# Fitting an antibody to a MazG-like protein from Archaeoglobus

A phenylalanine stood out at this binding site, a greasy ring on a helix crowded with glutamates and arginines. It belonged to the target, an NTP pyrophosphohydrolase MazG-like domain-containing protein from Archaeoglobus.

Target sequence: MDYSQLAEKFIKEMYAKYMKRVNKPGNTPQPWYDFPREQLLSRLFEEIEELRGAVDKGDDENLKDELLDVANFCMYLWGKLTYLG

Starting antibody Fv: VH: EVQLQESGPSLVKPSQTLSLTCSVTGDSMLLSPWSWIRKFPGNKLEYMGYIIGERVTVYHPSLKSRISITRDTSKNQYYLQLNSVTTEDTATYYCARGSSGYWGQGTSVTVSS VL: DIVLTQSPATLSVTPGDSVSLSCRASQSVDEYLHWYQQKSHESPRLLIKYADKLVSGIPSRFSGSGSGTDFTLSINSVETEDFGMYFCQQRYALISTFGGGTKLEIK

Predicted complex (target, then binder):
Amino acid sequence: MDYSQLAEKFIKEMYAKYMKRVNKPGNTPQPWYDFPREQLLSRLFEEIEELRGAVDKGDDENLKDELLDVANFCMYLWGKLTYLG
Amino acid sequence: EVQLQESGPSLVKPSQTLSLTCSVTGDSMLLSPWSWIRKFPGNKLEYMGYIIGERVTVYHPSLKSRISITRDTSKNQYYLQLNSVTTEDTATYYCARGSSGYWGQGTSVTVSS
Amino acid sequence: DIVLTQSPATLSVTPGDSVSLSCRASQSVDEYLHWYQQKSHESPRLLIKYADKLVSGIPSRFSGSGSGTDFTLSINSVETEDFGMYFCQQRYALISTFGGGTKLEIK
């Protein structure tokens, strides 16, 4: 498996996680537009707290899940800084 | 294990600056939102604001003109300054880490002449 | 500010009763709703995070449900140590807010 193949698989998992939030009642689907950069940053670090918890418990399934949340918030923040100011 | 402890004066006169310290042990990585929260008489909780790293601060709009949250990385501490206090600022003050459930014990502050 | 309205304000029960506490948000907070217990002279204790995730070390008689604007904390068979204040908190907005609390007291 090369870099491109791994990245494609990871992006698909990130998107699946994003879509679960979009499909919930009352959810706002575009965090990179809808939240100021400070809120995206705060949320990112809260997901890192969850990640640390999963590492401490040796819970690899939850660790994989939290990595997707961290990655999505990285992408939202990067997207905001890159395209929206 | 992560522990937070508030320290500072228990009595402050109106118009003075309230200064509190949160000492953190068991966590040297300060990537989380490090918060100040207060509980008024009558059990009303107010989220005052937070700091991420050295420079990213977010404050409650009603406090924005007189609040400052800062950090000293060498001491593993972060601070609250609340200027121009009135009797309405009498509360129990807590420091807390993000959404992780780590809160200090609280410190009671009375603003009185 | 996102206003969280907790009801009832006070709930008087006998140990062994099952209860539900309501928290309603003035706008959607997605799943970013947390529940705390606070007993007299103690700091708040996190019970439920992200609407329905039980915090490690919290008894399984506590559970949470809801998303968006309507949230419920349930306590199945209240024990004597459960009496105290219960607060909801939203961490969806830039500035977090708390509900006014529900007091759980012995009948």

Every structure and binding outcome here was computed, not measured. Binder residues carry a VH or VL label and are numbered sequentially along each chain; unlabelled residues are the target's. Each design was built on the best design so far, and its swaps were kept only if it did better.

## Design 1: VH p.Pro33His + VL p.Asp30His + VL p.Tyr32Gln

These swaps loosened the predicted grip. In the starting design, VL Tyr32 hydrogen-bonded to Arg21 and Arg43, VL Asp30 rested against Asn27, and VH Pro33 only grazed the helix. The variant could not be placed reliably, so its contacts offered no explanation.

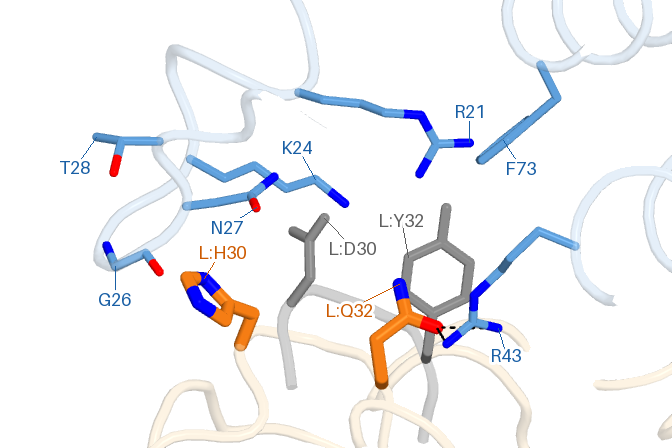
VL p.Asp30His + VL p.Tyr32Gln near Arg21, Asn27 and Arg43, with old side chains gray, new ones orange and target residues blue. The close-ups each come from a single predicted structure, whose polar contacts are dashed; a bond that most other predictions lack is treated as absent in the text.

## Design 2: VH p.Pro33Ile + VH p.Ile52Phe

With this pair introduced, modelled binding improved, and both swaps were kept. VH Ile33 packed against Phe45 and Glu46, which the proline had hardly reached. VH Phe52 met Phe45 alone, where the isoleucine had also touched Leu41 and Ser42. Fuller packing around the target's ring may have helped, as may new hydrogen bonds elsewhere to Ser42 and Arg52.

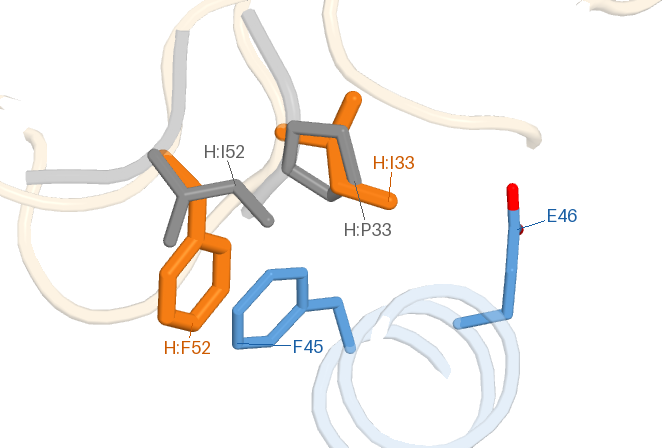
VH p.Pro33Ile + VH p.Ile52Phe beside Phe45 and Glu46, with the old binder laid onto the new pose.

## Design 3: VH p.Phe52Ile + VH p.Ser99Leu + VL p.Glu31Asp

After these swaps, predicted affinity fell below that of the best design so far. VH Ile52 recovered its earlier contacts, but VH Leu99 could not make the serine's hydrogen bond to Glu50. The shorter VL Asp31 kept a salt bridge to Arg21 and added one to Lys24, while losing Asn27. Any of the three could have been responsible.

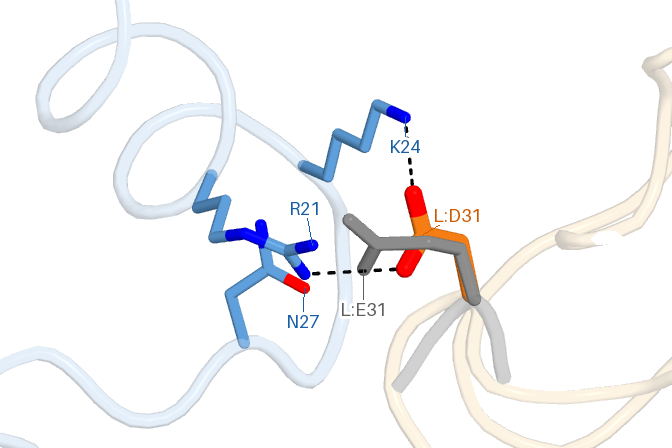
VL p.Glu31Asp with Arg21, Lys24 and Asn27.

## Design 4: VH p.Asp27Tyr

This swap left the computed grip about as it was, so it was not kept. VH Asp27 had formed a salt bridge with Arg52; the tyrosine lay against that arginine and hydrogen-bonded to it and Asp56. One way of holding Arg52 apparently stood in for another.

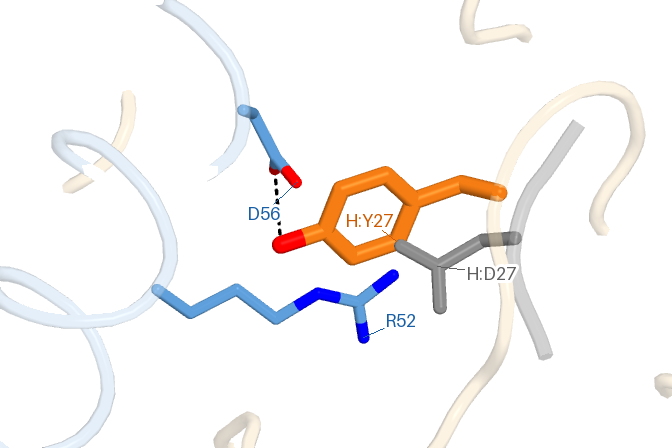
VH p.Asp27Tyr with Arg52 and Asp56.

## Design 5: VH p.Phe52Leu

With leucine introduced, the predicted verdict was weaker binding. VH Leu52 still touched Phe45 and also reached Leu41, but hydrogen bonds elsewhere were lost, including that from VH Tyr50 to Ser42. This lone swap suggested that an aromatic ring suited Phe45 better, or seated the surrounding loops better.

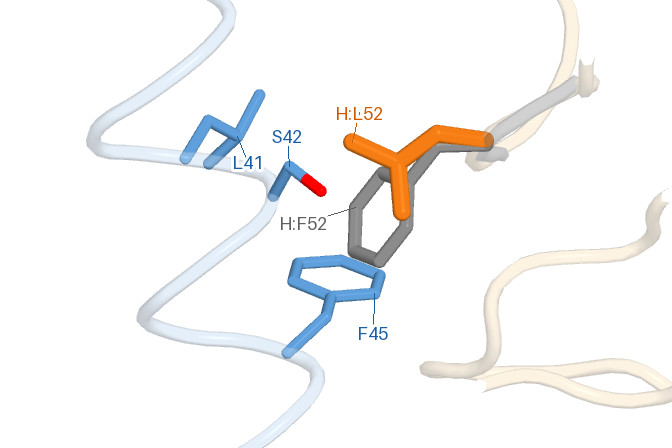
VH p.Phe52Leu near Leu41, Ser42 and Phe45, with the old binder laid onto the new pose.

## Design 6: VH p.Asp27Phe + VL p.Tyr32Phe

After these swaps, expected affinity was about level with the best design so far, which stayed in place. VH Phe27 traded the Arg52 salt bridge for packing. VL Phe32, lacking a hydroxyl, leaned on Arg21 instead of hydrogen-bonding to it, and stayed against Arg43. Rings can lie comfortably along arginine side chains, which may have offset the lost polar contacts.

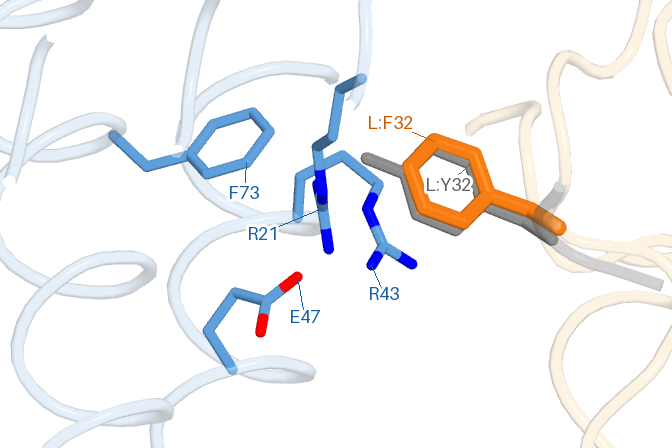
VL p.Tyr32Phe among Arg21, Arg43, Glu47 and Phe73.

## Design 7: VL p.Arg91Tyr

This swap greatly loosened the modelled grip. VL Arg91 had lain against Glu46 and formed a salt bridge with it. The tyrosine kept the backbone hydrogen bond to Arg43 but let go of Glu46. A new hydrogen bond from VH Ser99 to that glutamate did not make up the difference, pointing to the charge pair as what mattered.

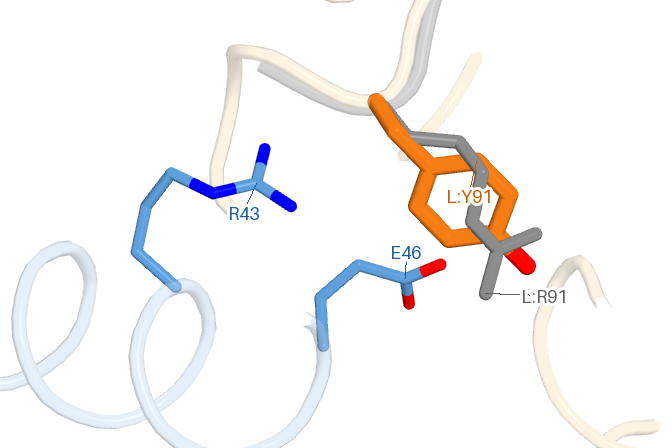
VL p.Arg91Tyr with Arg43 and Glu46.

## Design 8: VH p.Leu30Asp + VH p.Arg97Trp + VL p.Arg91Trp

With these introduced, predicted binding was severely impaired. VH Asp30 preserved a backbone hydrogen bond to Arg52, but VH Trp97 gave up a salt bridge to Glu49, and VL Trp91 the one to Glu46. Removing positive charge opposite an acidic stretch was a likely cause, in line with design 7.

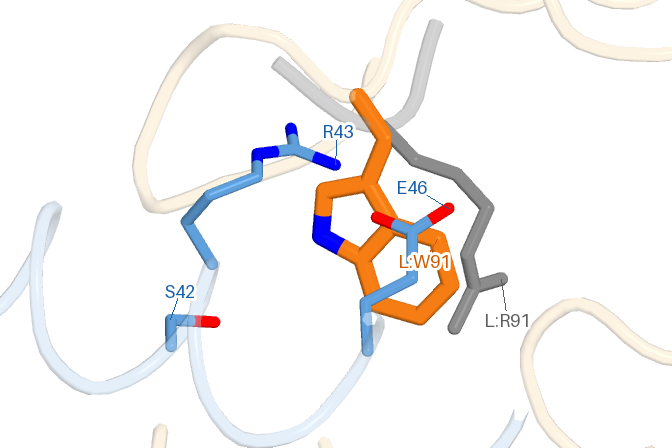
VL p.Arg91Trp with Ser42, Arg43 and Glu46.

## Design 9: VH p.Tyr50Val + VH p.Gly98Glu + VL p.Lys49Asn

After these swaps, computed affinity dropped far below the best design so far. VH Tyr50 had engaged Ser42 and Phe45, VL Lys49 had paired with Glu50, and VH Gly98 had brushed Glu49. No trustworthy pose emerged, so repulsion between the added glutamate and the acidic helix remained only a guess.

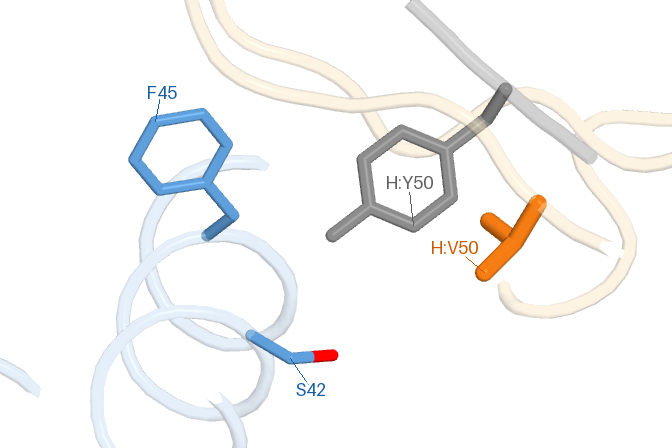
VH p.Tyr50Val with Ser42 and Phe45.

## Design 10: VH p.Phe52Leu + VH p.Ser100Arg

This pair loosened the predicted grip sharply. VH Arg100 made salt bridges to Glu49 and Asp56, where the serine had scarcely made contact. VH Leu52 again touched Leu41 and Phe45, while VH Leu30 and VH Ser32 lost hydrogen bonds to Arg52. The leucine had already hurt on its own, and the attractive-looking salt bridges did not rescue it.

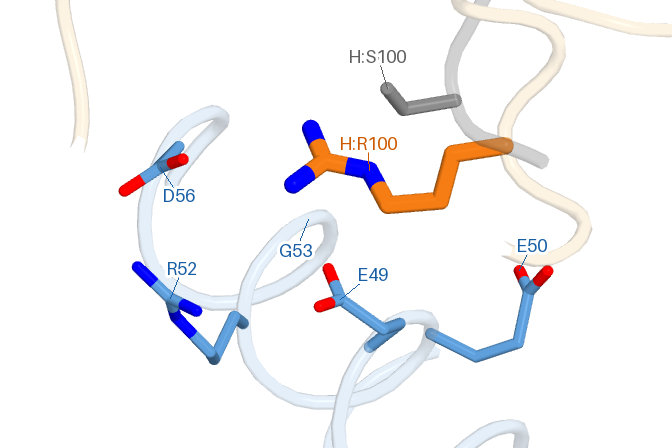
VH p.Ser100Arg near Glu49, Glu50, Arg52 and Asp56.

## Design 11: VH p.Ser32Val

With valine introduced, modelled binding was essentially unchanged, and the swap was dropped. VH Ser32 had hydrogen-bonded to Glu49 and Arg52, whereas the valine simply nestled against both. The hydroxyl therefore seemed dispensable, as did the salt bridge from VH Arg97 to Glu49, which also disappeared.

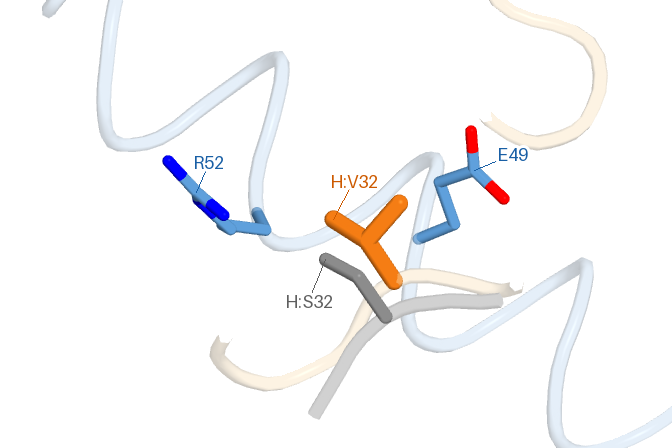
VH p.Ser32Val with Glu49 and Arg52.

## Design 12: VH p.Tyr50His + VH p.Arg97Tyr + VL p.Ala93Ser

After these swaps, the binder showed a large loss in predicted affinity. They replaced VH Tyr50 at Ser42 and Phe45, VH Arg97 at Glu49, and VL Ala93, which had only skimmed Gln39. The new complex was too uncertain to show which change did the damage.

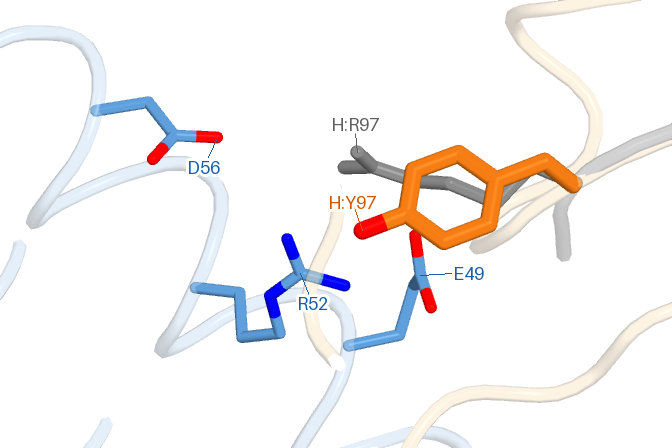
VH p.Arg97Tyr near Glu49, Arg52 and Asp56, with the variant laid onto the earlier design's pose.

## Design 13: VH p.Ser32Ala + VH p.Val56Phe + VH p.Ser99Asn

These swaps tightened the computed grip, and all were carried forward. VH Phe56 spread across Glu38, Leu41 and Phe45, where the valine had reached only Phe45. VH Ala32 exchanged hydrogen bonds for packing against Glu49, and VH Asn99 made a backbone hydrogen bond to Glu49 in place of the serine's bond to Glu50. Better cover of the hydrophobic patch was a plausible reason, though no swap was tested alone.

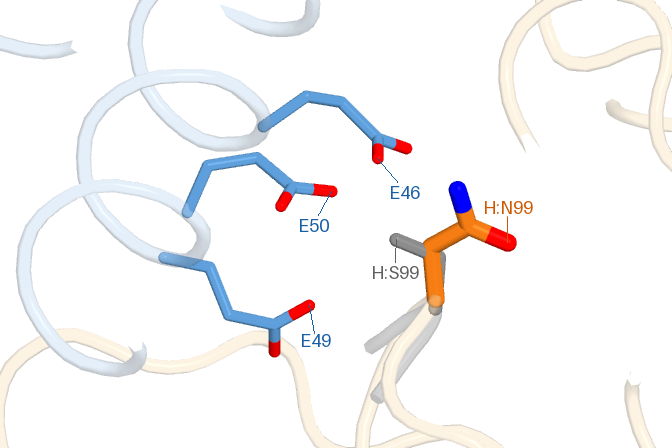
VH p.Ser99Asn with Glu46, Glu49 and Glu50.

## Design 14: VH p.Met29Gln + VH p.Ala32Gln + VL p.Glu31Gln

With these glutamines introduced, predicted binding suffered badly. VL Glu31 had engaged Arg21 and Asn27, but its neutral replacement rested on Lys24 instead. VH Gln32 touched Arg52 as well as Glu49 while its neighbours lost contacts, and VH Gln29 lacked even the methionine's glancing touch on Arg52. Lost charge or a disturbed VH loop could have been to blame.

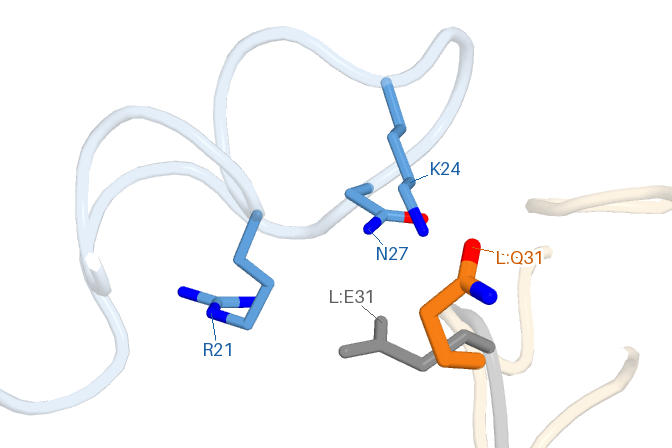
VL p.Glu31Gln with Arg21, Lys24 and Asn27.

## Design 15: VH p.Phe56Tyr + VH p.Ser100Asp

After this pair, expected affinity was lower than in the best design so far. VH Tyr56 held Leu41 and Phe45 but lost Glu38. VH Asp100 replaced a serine that hardly touched the target and put a negative charge near Glu50. That repulsion may have outweighed new hydrogen bonds from VH Asn99.

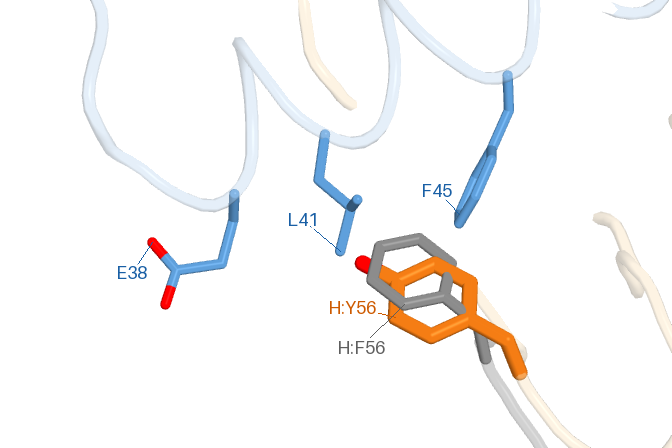
VH p.Phe56Tyr with Glu38, Leu41 and Phe45.

## Design 16: VL p.Tyr92Leu

This swap tightened the modelled grip and was kept. Like the tyrosine, VL Leu92 sat against Phe35 and made a backbone hydrogen bond to Gln39, but it gave up the bond to Thr28. The contacts did not explain the gain; perhaps the smaller side chain fitted more easily.

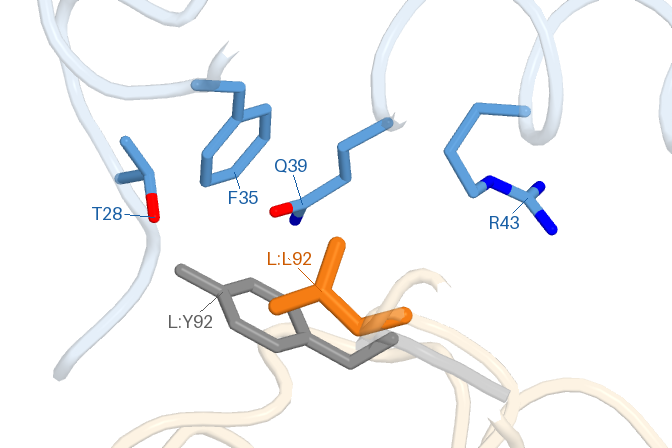
VL p.Tyr92Leu among Thr28, Phe35, Gln39 and Arg43.

## Design 17: VH p.Ile33Val + VH p.Tyr50Ser

With these introduced, the predicted verdict was much weaker binding. VH Val33 kept a backbone hydrogen bond to Glu49 but no longer packed against Phe45 and Glu46. VH Ser50 lost the tyrosine's bond to Ser42 and found no lasting partner. Shrinking both side chains probably hollowed out the middle of the interface.

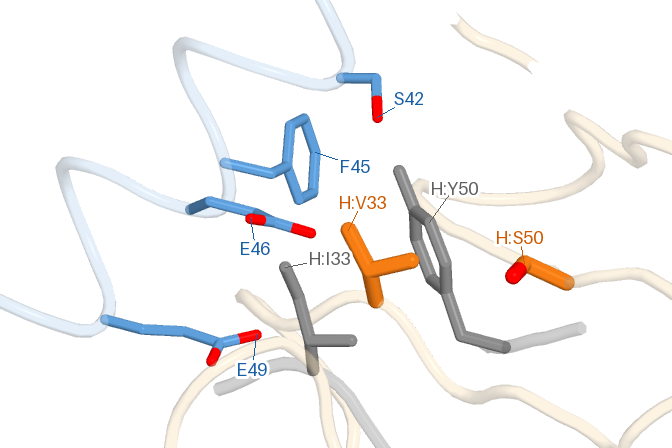
VH p.Ile33Val + VH p.Tyr50Ser with Ser42, Phe45, Glu46 and Glu49.

## The overall best design

Design 16 came out on top, with far better predicted binding than the start and a confidently modelled interface. It carried VH p.Ser32Ala + VH p.Pro33Ile + VH p.Ile52Phe + VH p.Val56Phe + VH p.Ser99Asn + VL p.Tyr92Leu.

Final sequence: VH: EVQLQESGPSLVKPSQTLSLTCSVTGDSMLLAIWSWIRKFPGNKLEYMGYIFGERFTVYHPSLKSRISITRDTSKNQYYLQLNSVTTEDTATYYCARGNSGYWGQGTSVTVSS VL: DIVLTQSPATLSVTPGDSVSLSCRASQSVDEYLHWYQQKSHESPRLLIKYADKLVSGIPSRFSGSGSGTDFTLSINSVETEDFGMYFCQQRLALISTFGGGTKLEIK

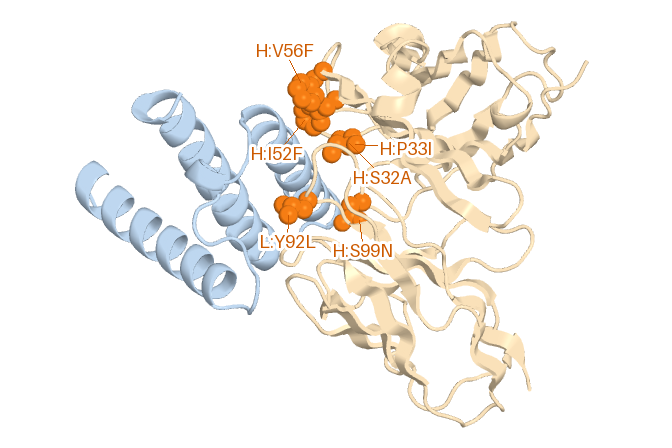
The whole final complex, with the target pale blue, the binder pale orange and side chains that differ from the start as orange spheres.

## What this target wanted

The predictions favored hydrophobic bulk around Phe45, supplied by VH Ile33, VH Phe52 and VH Phe56. Only VH Phe52 was tested alone, and it beat leucine. Beside Phe35, leucine beat tyrosine at VL position 92, so bigger was not always better.

Around that core they favored complementary charge, most clearly VL Arg91 against Glu46. Combined swaps gave weaker support for VL Lys49 at Glu50, VL Glu31 at Arg21, and the hydrogen bond from VH Tyr50 to Ser42. VH position 27 accepted an acid or a ring, and VH position 32 accepted several small side chains.

The changes to avoid, by these predictions, were an aromatic in place of VL Arg91 and, more tentatively, shrinking VH Tyr50 or adding acids at VH positions 98 and 100, opposite Glu49 and Glu50.